# Fitting a minibinder to an organic solvent tolerance-like domain

This site asks a binder to cover nonpolar side chains on a set of strands, satisfy nearby backbone groups and accommodate loops carrying both acidic and basic residues. Burying a polar group costs it its bonds to water, so shape and hydrogen bonding have to be solved together. The target was an organic solvent tolerance-like N-terminal domain-containing protein from Myxococcia. All structures and binding effects here were computed, and none was measured.

Target sequence: MRACWAMFAGVWALASTAASTAQEKKLPKQPVEIRAERLRVEQKERRAVFEEAVEARQGTLTVRCRRLEVSYAGEKDRRARAGEILLMQFSGEVEIEQGERRGHCQQASYDRPAGILVCTGDPWVTEGPNRIAGERIEYLLEAGEVRVQRPRAVIRVEDTAPSHPEGKRP

Starting binder, 74 residues in two helices: SDEEIEYLKEMIEFYDEEKDEAFDEFESQLAEVGQSGGSSEDWNAVMQAFEIIMNVFEDIMDELEEQLEELESQ

Here is the predicted structure of the unmutated complex.
Amino acid sequence: MRACWAMFAGVWALASTAASTAQEKKLPKQPVEIRAERLRVEQKERRAVFEEAVEARQGTLTVRCRRLEVSYAGEKDRRARAGEILLMQFSGEVEIEQGERRGHCQQASYDRPAGILVCTGDPWVTEGPNRIAGERIEYLLEAGEVRVQRPRAVIRVEDTAPSHPEGKRP
Amino acid sequence: SDEEIEYLKEMIEFYDEEKDEAFDEFESQLAEVGQSGGSSEDWNAVMQAFEIIMNVFEDIMDELEEQLEELESQ
Repeated sequence: MRACWAMFAGVWALASTAASTAQEKKLPKQPVEIRAERLRVEQKERRAVFEEAVEARQGTLTVRCRRLEVSYAGEKDRRARAGEILLMQFSGEVEIEQGERRGHCQQASYDRPAGILVCTGDPWVTEGPNRIAGERIEYLLEAGEVRVQRPRAVIRVEDTAPSHPEGKRP
Repeated sequence: SDEEIEYLKEMIEFYDEEKDEAFDEFESQLAEVGQSGGSSEDWNAVMQAFEIIMNVFEDIMDELEEQLEELESQ
């Protein structure tokens, strides 16, 4: 009587078939890095205040402003793991860059668990030659989409005529 | 078995307590940054280090909870 590798191979194959379906998992959020000239930590309120030449980065998102308030989760917060950033409140000439998109507003609020950046105070966003203004602009970061609420006008940032190809035929 | 189930529950509780202690240390480090007139680089470093630590704890606990659920469903 000899046990052989064939018995182990049979068990291994059965285990392989048990993993036929996998649910797609949501990727972790990219880390947030903040640069500023001044910092104050209000540890008891679980908040930090950044001032002067503020730049916040997460993945392809860059936000610049004059003042940023960051709130992070405590041990009993239900929206996020302890120590994670919950809310980032930007103010003072807020400039937003995401890939080719550029935006500007007076105030912005980033709800990090939701992945939504909301821009208010004469907000506008550009993509290519077009500029869209409204009352409220939402950046849906996971979807890579922008929603403009109550749009007012499409304003061309620069009046550039399309290039005419060489060898044009009448 | 009941013994394996109890062991997993004890391990989950142990790591949950370790997470609480790590959070206390994290807040102590943030307070130190604030007291020293710390830079944004110091704040970034503390936040990122704690995020890594918490990812490790959550991965361990998720694995233990997954094993526990599997055993309890048998």

In the first helix, binder F23, F26, E27 and L30 lay around target Y72 and the loops following it. In the second, binder S40, W43 and N44 met the strands around target I34 and F50, while M54, N55 and E58 gathered around target R81. A script chose the edits, and each trial was compared with the template, the best design up to that point. Edits always refer to the binder.

## Trial 1: F23K, V33I, F50I

The F23K, V33I and F50I variant was predicted to bind worse. Binder K23 kept target E75 and A82 but lost G74, I33 reached target V41, and I50 moved from target G83 to A82. Binder E27 also traded its hydrogen bond to target Y72 for one to the E75 backbone. Removing two rings may have loosened the fit against these loops. The template stayed.

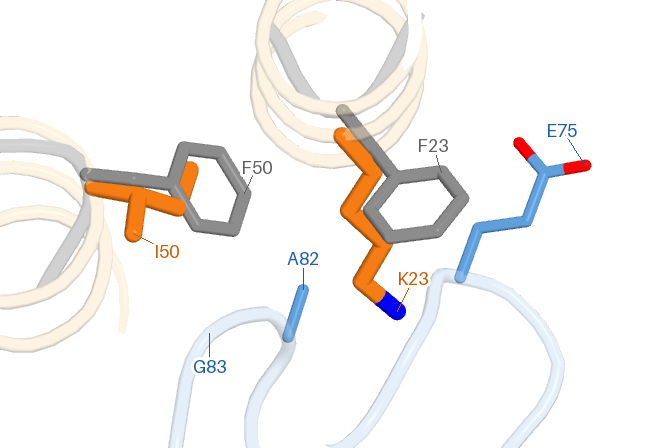
F23K and F50I near target E75, A82 and G83, with old side chains gray, new ones orange and target residues blue. The close-ups each come from a single predicted structure, whose polar contacts are dashed; only those that persist from model to model count as bonds in the text.

## Trial 2: E27V, S40Q, E58R

The E27V, S40Q and E58R variant, set against the template, was a far weaker predicted binder, with no reliable placement on the target. Valine could not reproduce binder E27's side-chain hydrogen bonding, glutamine may have crowded the spot beside target I34 and A36, and R58 brought positive charge toward target R81. The variant was dropped.

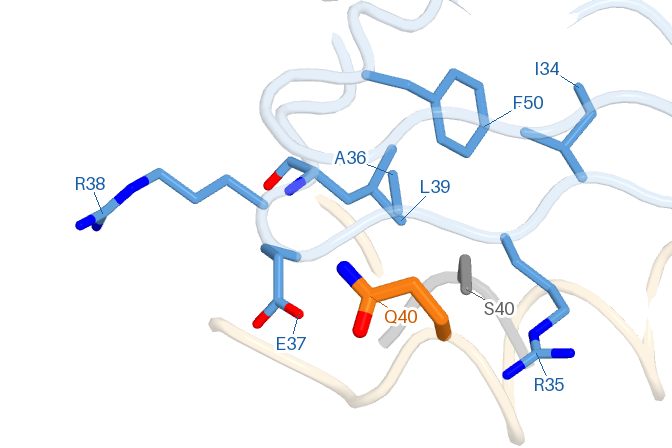
S40Q on the template's pose, near target I34, A36 and F50.

## Trial 3: F23E, F26K, E27D

With F23E, F26K and E27D, the binder was expected to grip far worse, and its position was uncertain. Two rings that had covered target Y72 and the adjoining loops became charged, one of them acidic beside target E75. Aspartate also shortened binder residue 27's reach toward target Q43 and Y72. None was kept.

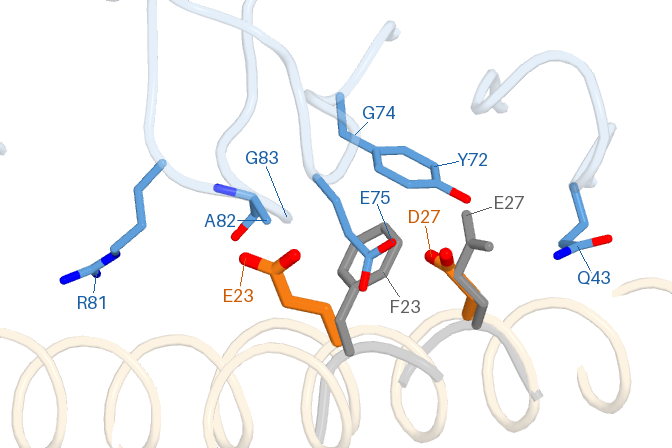
F23E and E27D on the template's pose, near target Q43, Y72 and E75.

## Trial 4: S40D, W43Y, N44V

In this model, S40D, W43Y and N44V left the binder far worse at binding, without a dependable pose. Binder S40 and N44 had hydrogen-bonded to the target I34 backbone, and W43 had covered target A48 and F50. Adding a charge, shrinking the ring and removing an amide plausibly disrupted this patch, so the template stood.

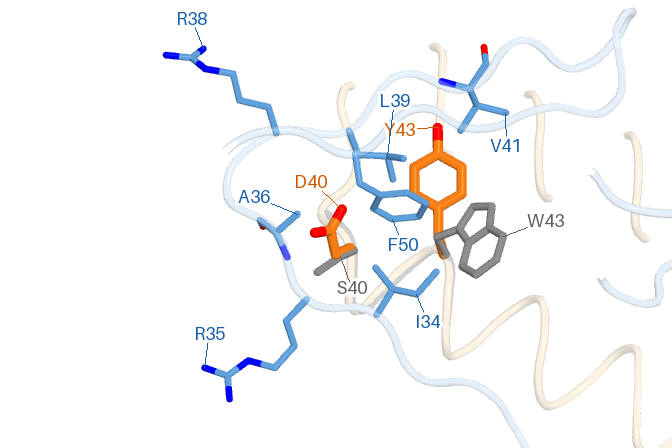
W43Y and S40D on the template's pose, near target I34, L39 and F50.

## Trial 5: F26M, W43L, E51D

For F26M, W43L and E51D, the prediction was much poorer binding and no trustworthy arrangement. Binder E51 had only grazed the target, so the lost rings were the likelier cause. Leucine offers much less surface than tryptophan to target A48 and F50. The edits were discarded.

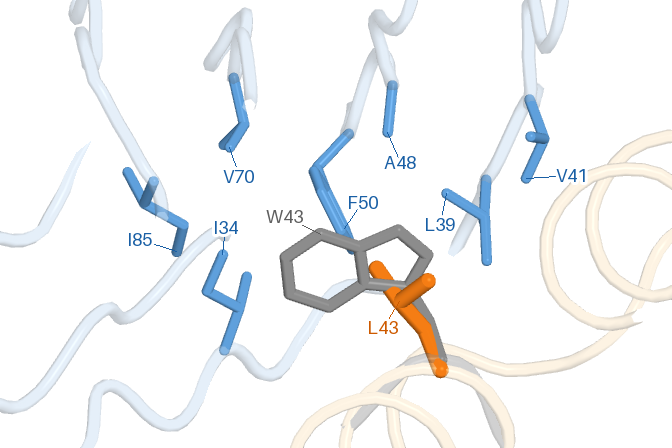
W43L on the template's pose, near target A48, F50 and V70.

## Trial 6: F23Q, S40A, F50Y

The F23Q, S40A and F50Y variant was a far weaker predicted binder than the template and was rejected. Binder Q23 retained only target A82. Binder A40 still touched target R35 and F50 but lacked serine's hydrogen bonds, and E27 lost its bond to target Y72. A new hydrogen bond from binder Y50 to the target A82 backbone apparently could not compensate.

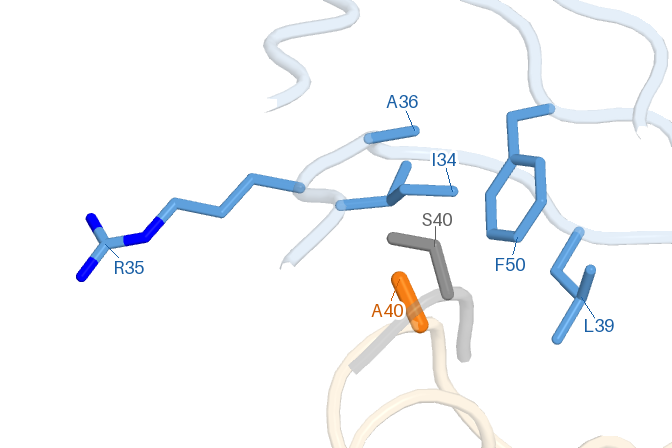
S40A near target I34, R35, A36 and F50.

## Trial 7: F23L, E27A, E58D

With F23L, E27A and E58D, the modelled grip was worse. Binder L23 lost target G74, while A27 gave up hydrogen bonds to target Q43 and Y72. These losses seem to have outweighed a new salt bridge between binder D58 and target R81, and the template remained.

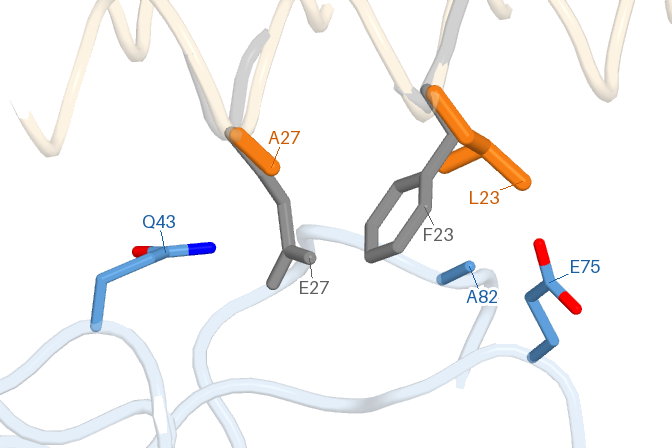
F23L and E27A near target Q43, E75 and A82.

## Trial 8: F23L, S39A, N44D

In this model, F23L, S39A and N44D left binding far worse and the pose unresolved. Binder S39, in the connecting loop, had hardly met the target. Besides losing the ring at 23, the binder swapped N44's amide for a carboxylate, which cannot donate a hydrogen bond and may be repelled by target E33. Nothing was retained.

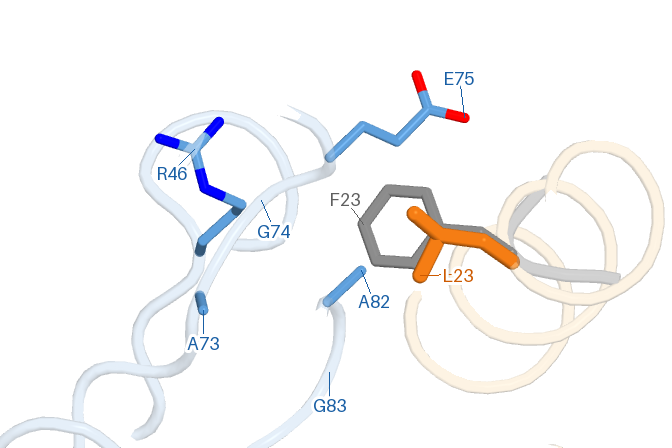
F23L on the template's pose, near target G74, E75 and A82.

## Trial 9: E27L, G34W, M54Y

The E27L, G34W and M54Y variant was predicted to bind far worse, with no convincing placement. Leucine removed the polar tip of binder E27, while large rings arrived near target V41 and R81. Lost hydrogen bonding and crowding were both possible causes. The template was unchanged.

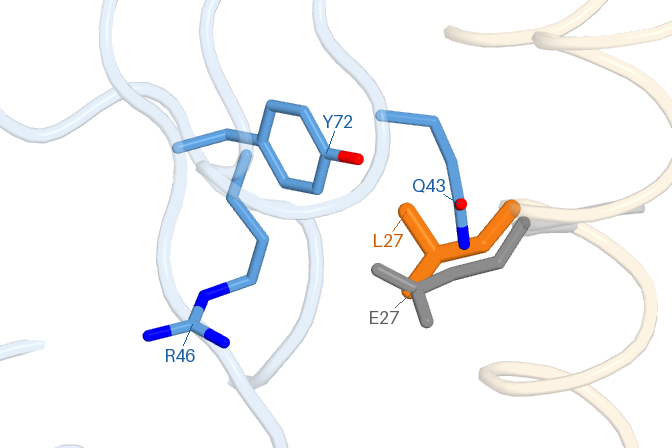
E27L on the template's pose, near target Q43, R46 and Y72.

## Trial 10: F23Y, D24N, N55L

The F23Y, D24N and N55L variant was roughly the template's equal in predicted binding and did not replace it. Binder Y23 preserved the contacts with target G74, E75 and A82, suggesting that either ring fits there. Binder N24 removed a like charge near target E75, and L55 exchanged a hydrogen bond to target R81 for packing against P28 and R81.

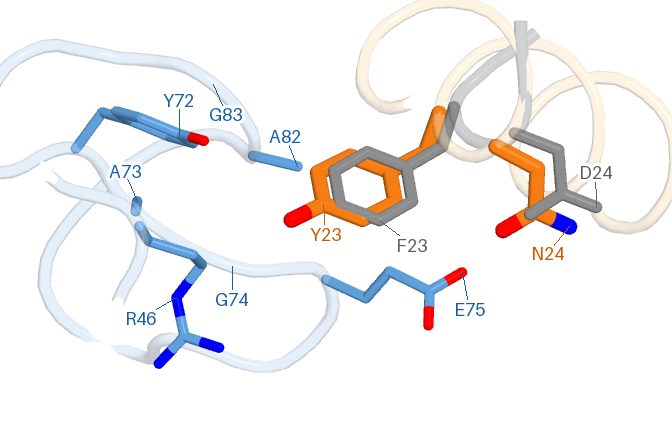
F23Y and D24N near target G74, E75 and A82.

## Trial 11: Q48Y, F50Q, N55E

With Q48Y, F50Q and N55E, the predicted grip was about the same. Binder Y48 reached target P31, Q50 hydrogen-bonded to the target A82 backbone, and E55 touched target R81 without the former hydrogen bond. The pose shifted, bringing binder M47 against target Y72 but breaking E27's bond to it. Gains and losses perhaps cancelled, and the template stayed.

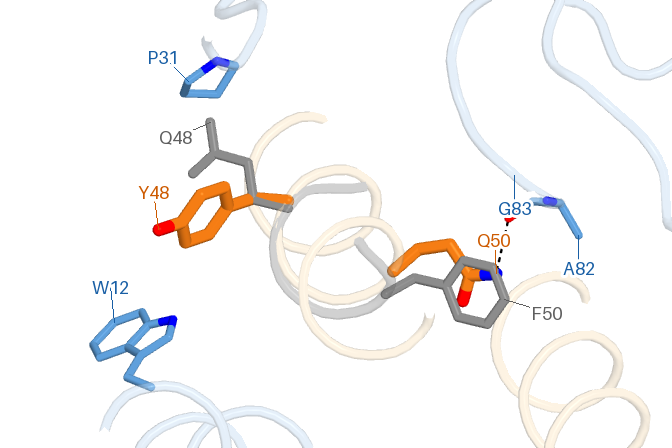
F50Q and Q48Y near target P31, A82 and G83.

## Trial 12: E18L, S40V, E70A

In this model, E18L, S40V and E70A left the binder better at binding. Binder V40 gave up serine's hydrogen bonds but nestled against target R35, A36, L39 and F50. Valine may supply nonpolar surface that alanine lacks, without glutamine's length or aspartate's charge. Elsewhere, binder M47 met target Y72, Q48 bonded to the target V32 backbone, and D59 paired with target R81.

Binder positions 18 and 70 made no steady contact, making S40V the likeliest contributor, although it was not tested alone. All three edits entered the template.

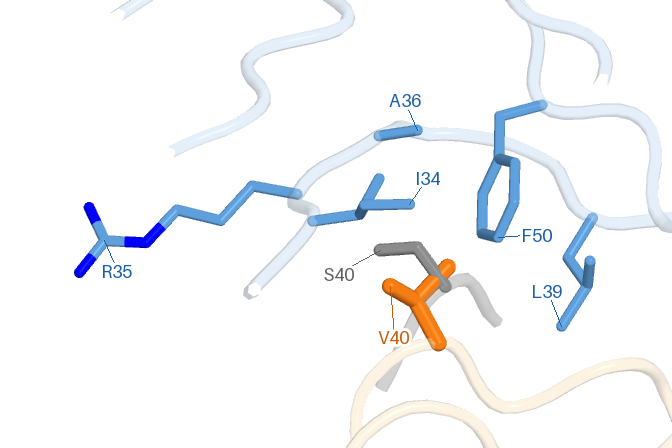
S40V near target R35, A36, L39 and F50.

## Trial 13: W43F, Q48N, D59N

For W43F, Q48N and D59N, the prediction was weaker binding than the new template. Binder W43 had by now spanned target I34, L39, A48, F50 and V70, and the smaller phenylalanine lost I34 and V70. The shorter binder N48 lost the bond to the target V32 backbone, while N59 exchanged the R81 salt bridge for contact with target K26. The variant was set aside.

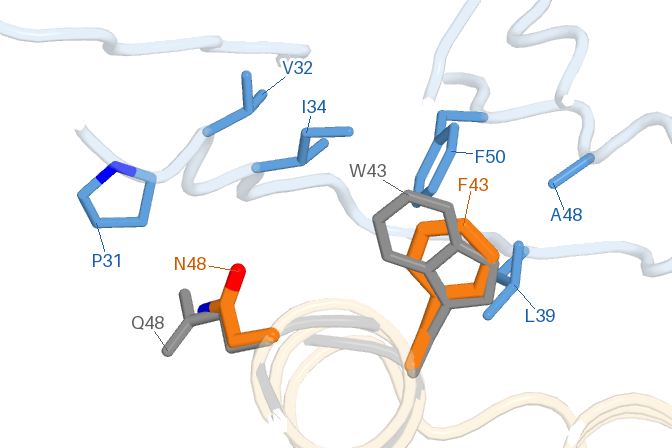
W43F and Q48N near target V32, I34 and F50.

## Trial 14: D20S, F50M, D59N

The D20S, F50M and D59N variant, set against the template, was a stronger predicted binder. Binder S20 replaced a like-charge encounter with a hydrogen bond to target E75. The flexible M50 reached target Y72 as well as G83, though binder F26 lost both. Binder N59 touched target A22 and hydrogen-bonded to R81 and the K26 backbone.

Because D59N also appeared in the previous, weaker variant, its value could not be separated from its companions. All three edits were carried forward.

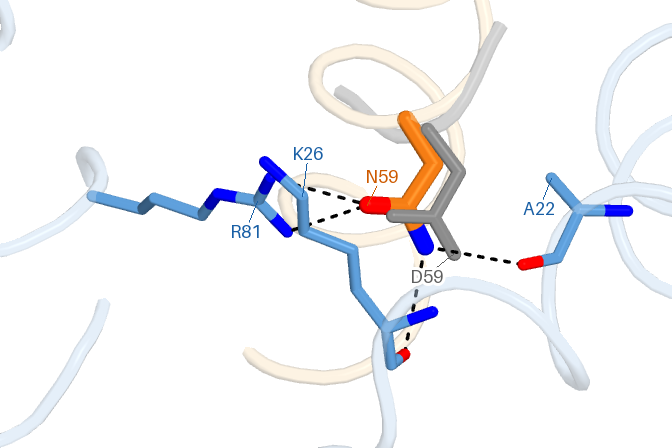
D59N near target A22, K26 and R81.

## Trial 15: K19W, S20G, M50I

With K19W, S20G and M50I, the binder was expected to grip far worse. Binder W19 gained target A82, but G20 lost the hydrogen bond to target E75. Binder I50 no longer reached target Y72, and F23 and E27 lost it too, although F26 regained it. Branched isoleucine may fit this spot poorly, and glycine can destabilize a helix. The template was kept.

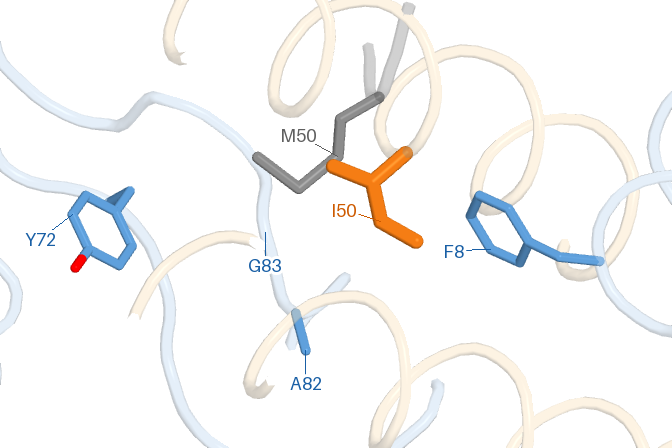
M50I near target Y72, A82 and G83.

## Trial 16: G38E, N44D, F57Y

In this model, G38E, N44D and F57Y left binding far worse, with no credible pose. Binder N44's amide, beside target E33 and the I34 backbone, again became an acid. The loss of a loop glycine, or a hydroxyl added near target A15, could also have contributed. None was adopted.

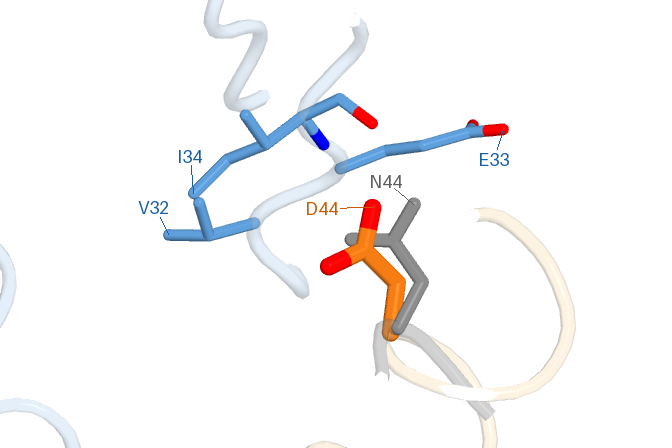
N44D on the template's pose, near target V32, E33 and I34.

## Trial 17: L18G, E21D, D62E

The L18G, E21D and D62E variant was predicted to bind about the same. Binder positions 18 and 21 had little or no target contact before or after. Binder E62 kept the salt bridge to target R81 but lost the one to K26, apparently at little cost. The template stood.

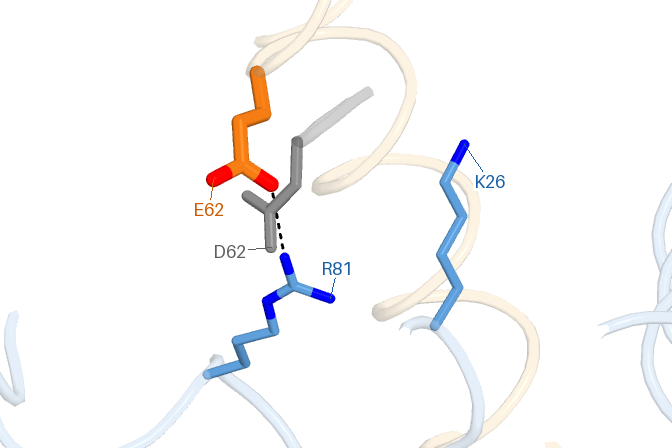
D62E near target K26 and R81.

## Trial 18: E27L, L30V, E51T

The E27L, L30V and E51T variant was a far weaker predicted binder and was rejected. Binder L27 kept a backbone bond to target Q43 but lost the R46 salt bridge and Y72 hydrogen bond. Binder V30 left target Y72 for V41, and T51 lost both the R112 salt bridge and the bond to the I85 backbone. The cost was probably shared.

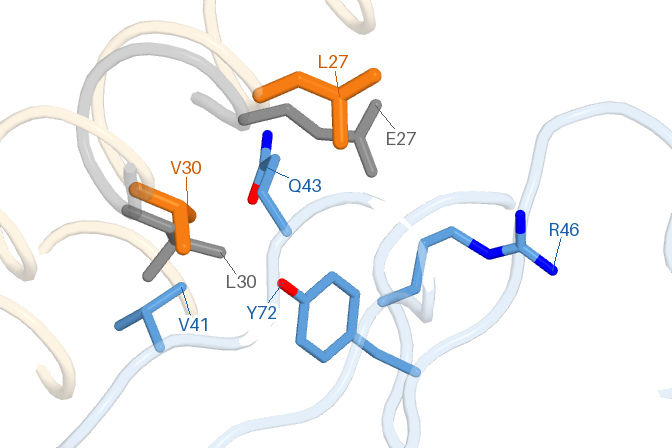
E27L and L30V near target V41, Q43, R46 and Y72.

## The resulting design

The best design came from trial 14 and carried E18L, D20S, S40V, F50M, D59N and E70A. It was predicted to bind better than the start, with a confidently modelled interface.

Final sequence: SDEEIEYLKEMIEFYDELKSEAFDEFESQLAEVGQSGGSVEDWNAVMQAMEIIMNVFENIMDELEEQLEALESQ

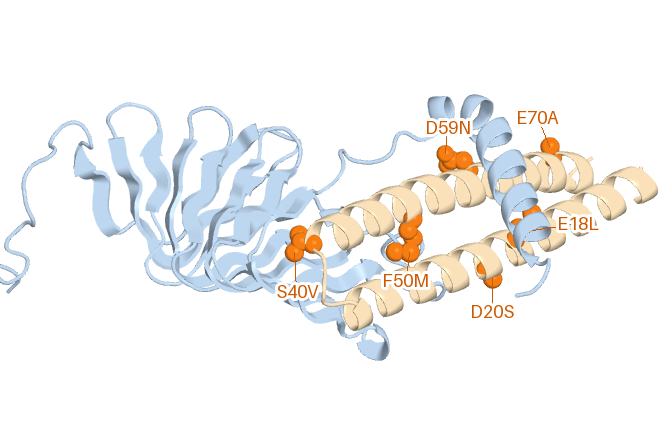
The final complex, with the target pale blue, the binder pale orange and side chains that differ from the start as orange spheres.

## What this target wants from a binder

On the strands around target I34, L39 and F50, the predictions favor a compact nonpolar valine at binder position 40, tryptophan at 43 and asparagine at 44. Around target Y72, they favor an aromatic ring at binder position 23 and glutamate at 27, supported by L30, M47 and M50.

At the edges, the favored design placed serine at binder position 20 beside target E75, Q48 by the target V32 backbone and E51 near target R112. Binder N55, E58, N59 and D62 surrounded target R81, where several substitutions appeared tolerable.

The predictions argue against shrinking binder W43, replacing E27, removing the ring at 23, placing an acid at 40 or 44, or using isoleucine at 50. Every trial combined edits, so these preferences remain inferences, best supported where different combinations pointed the same way.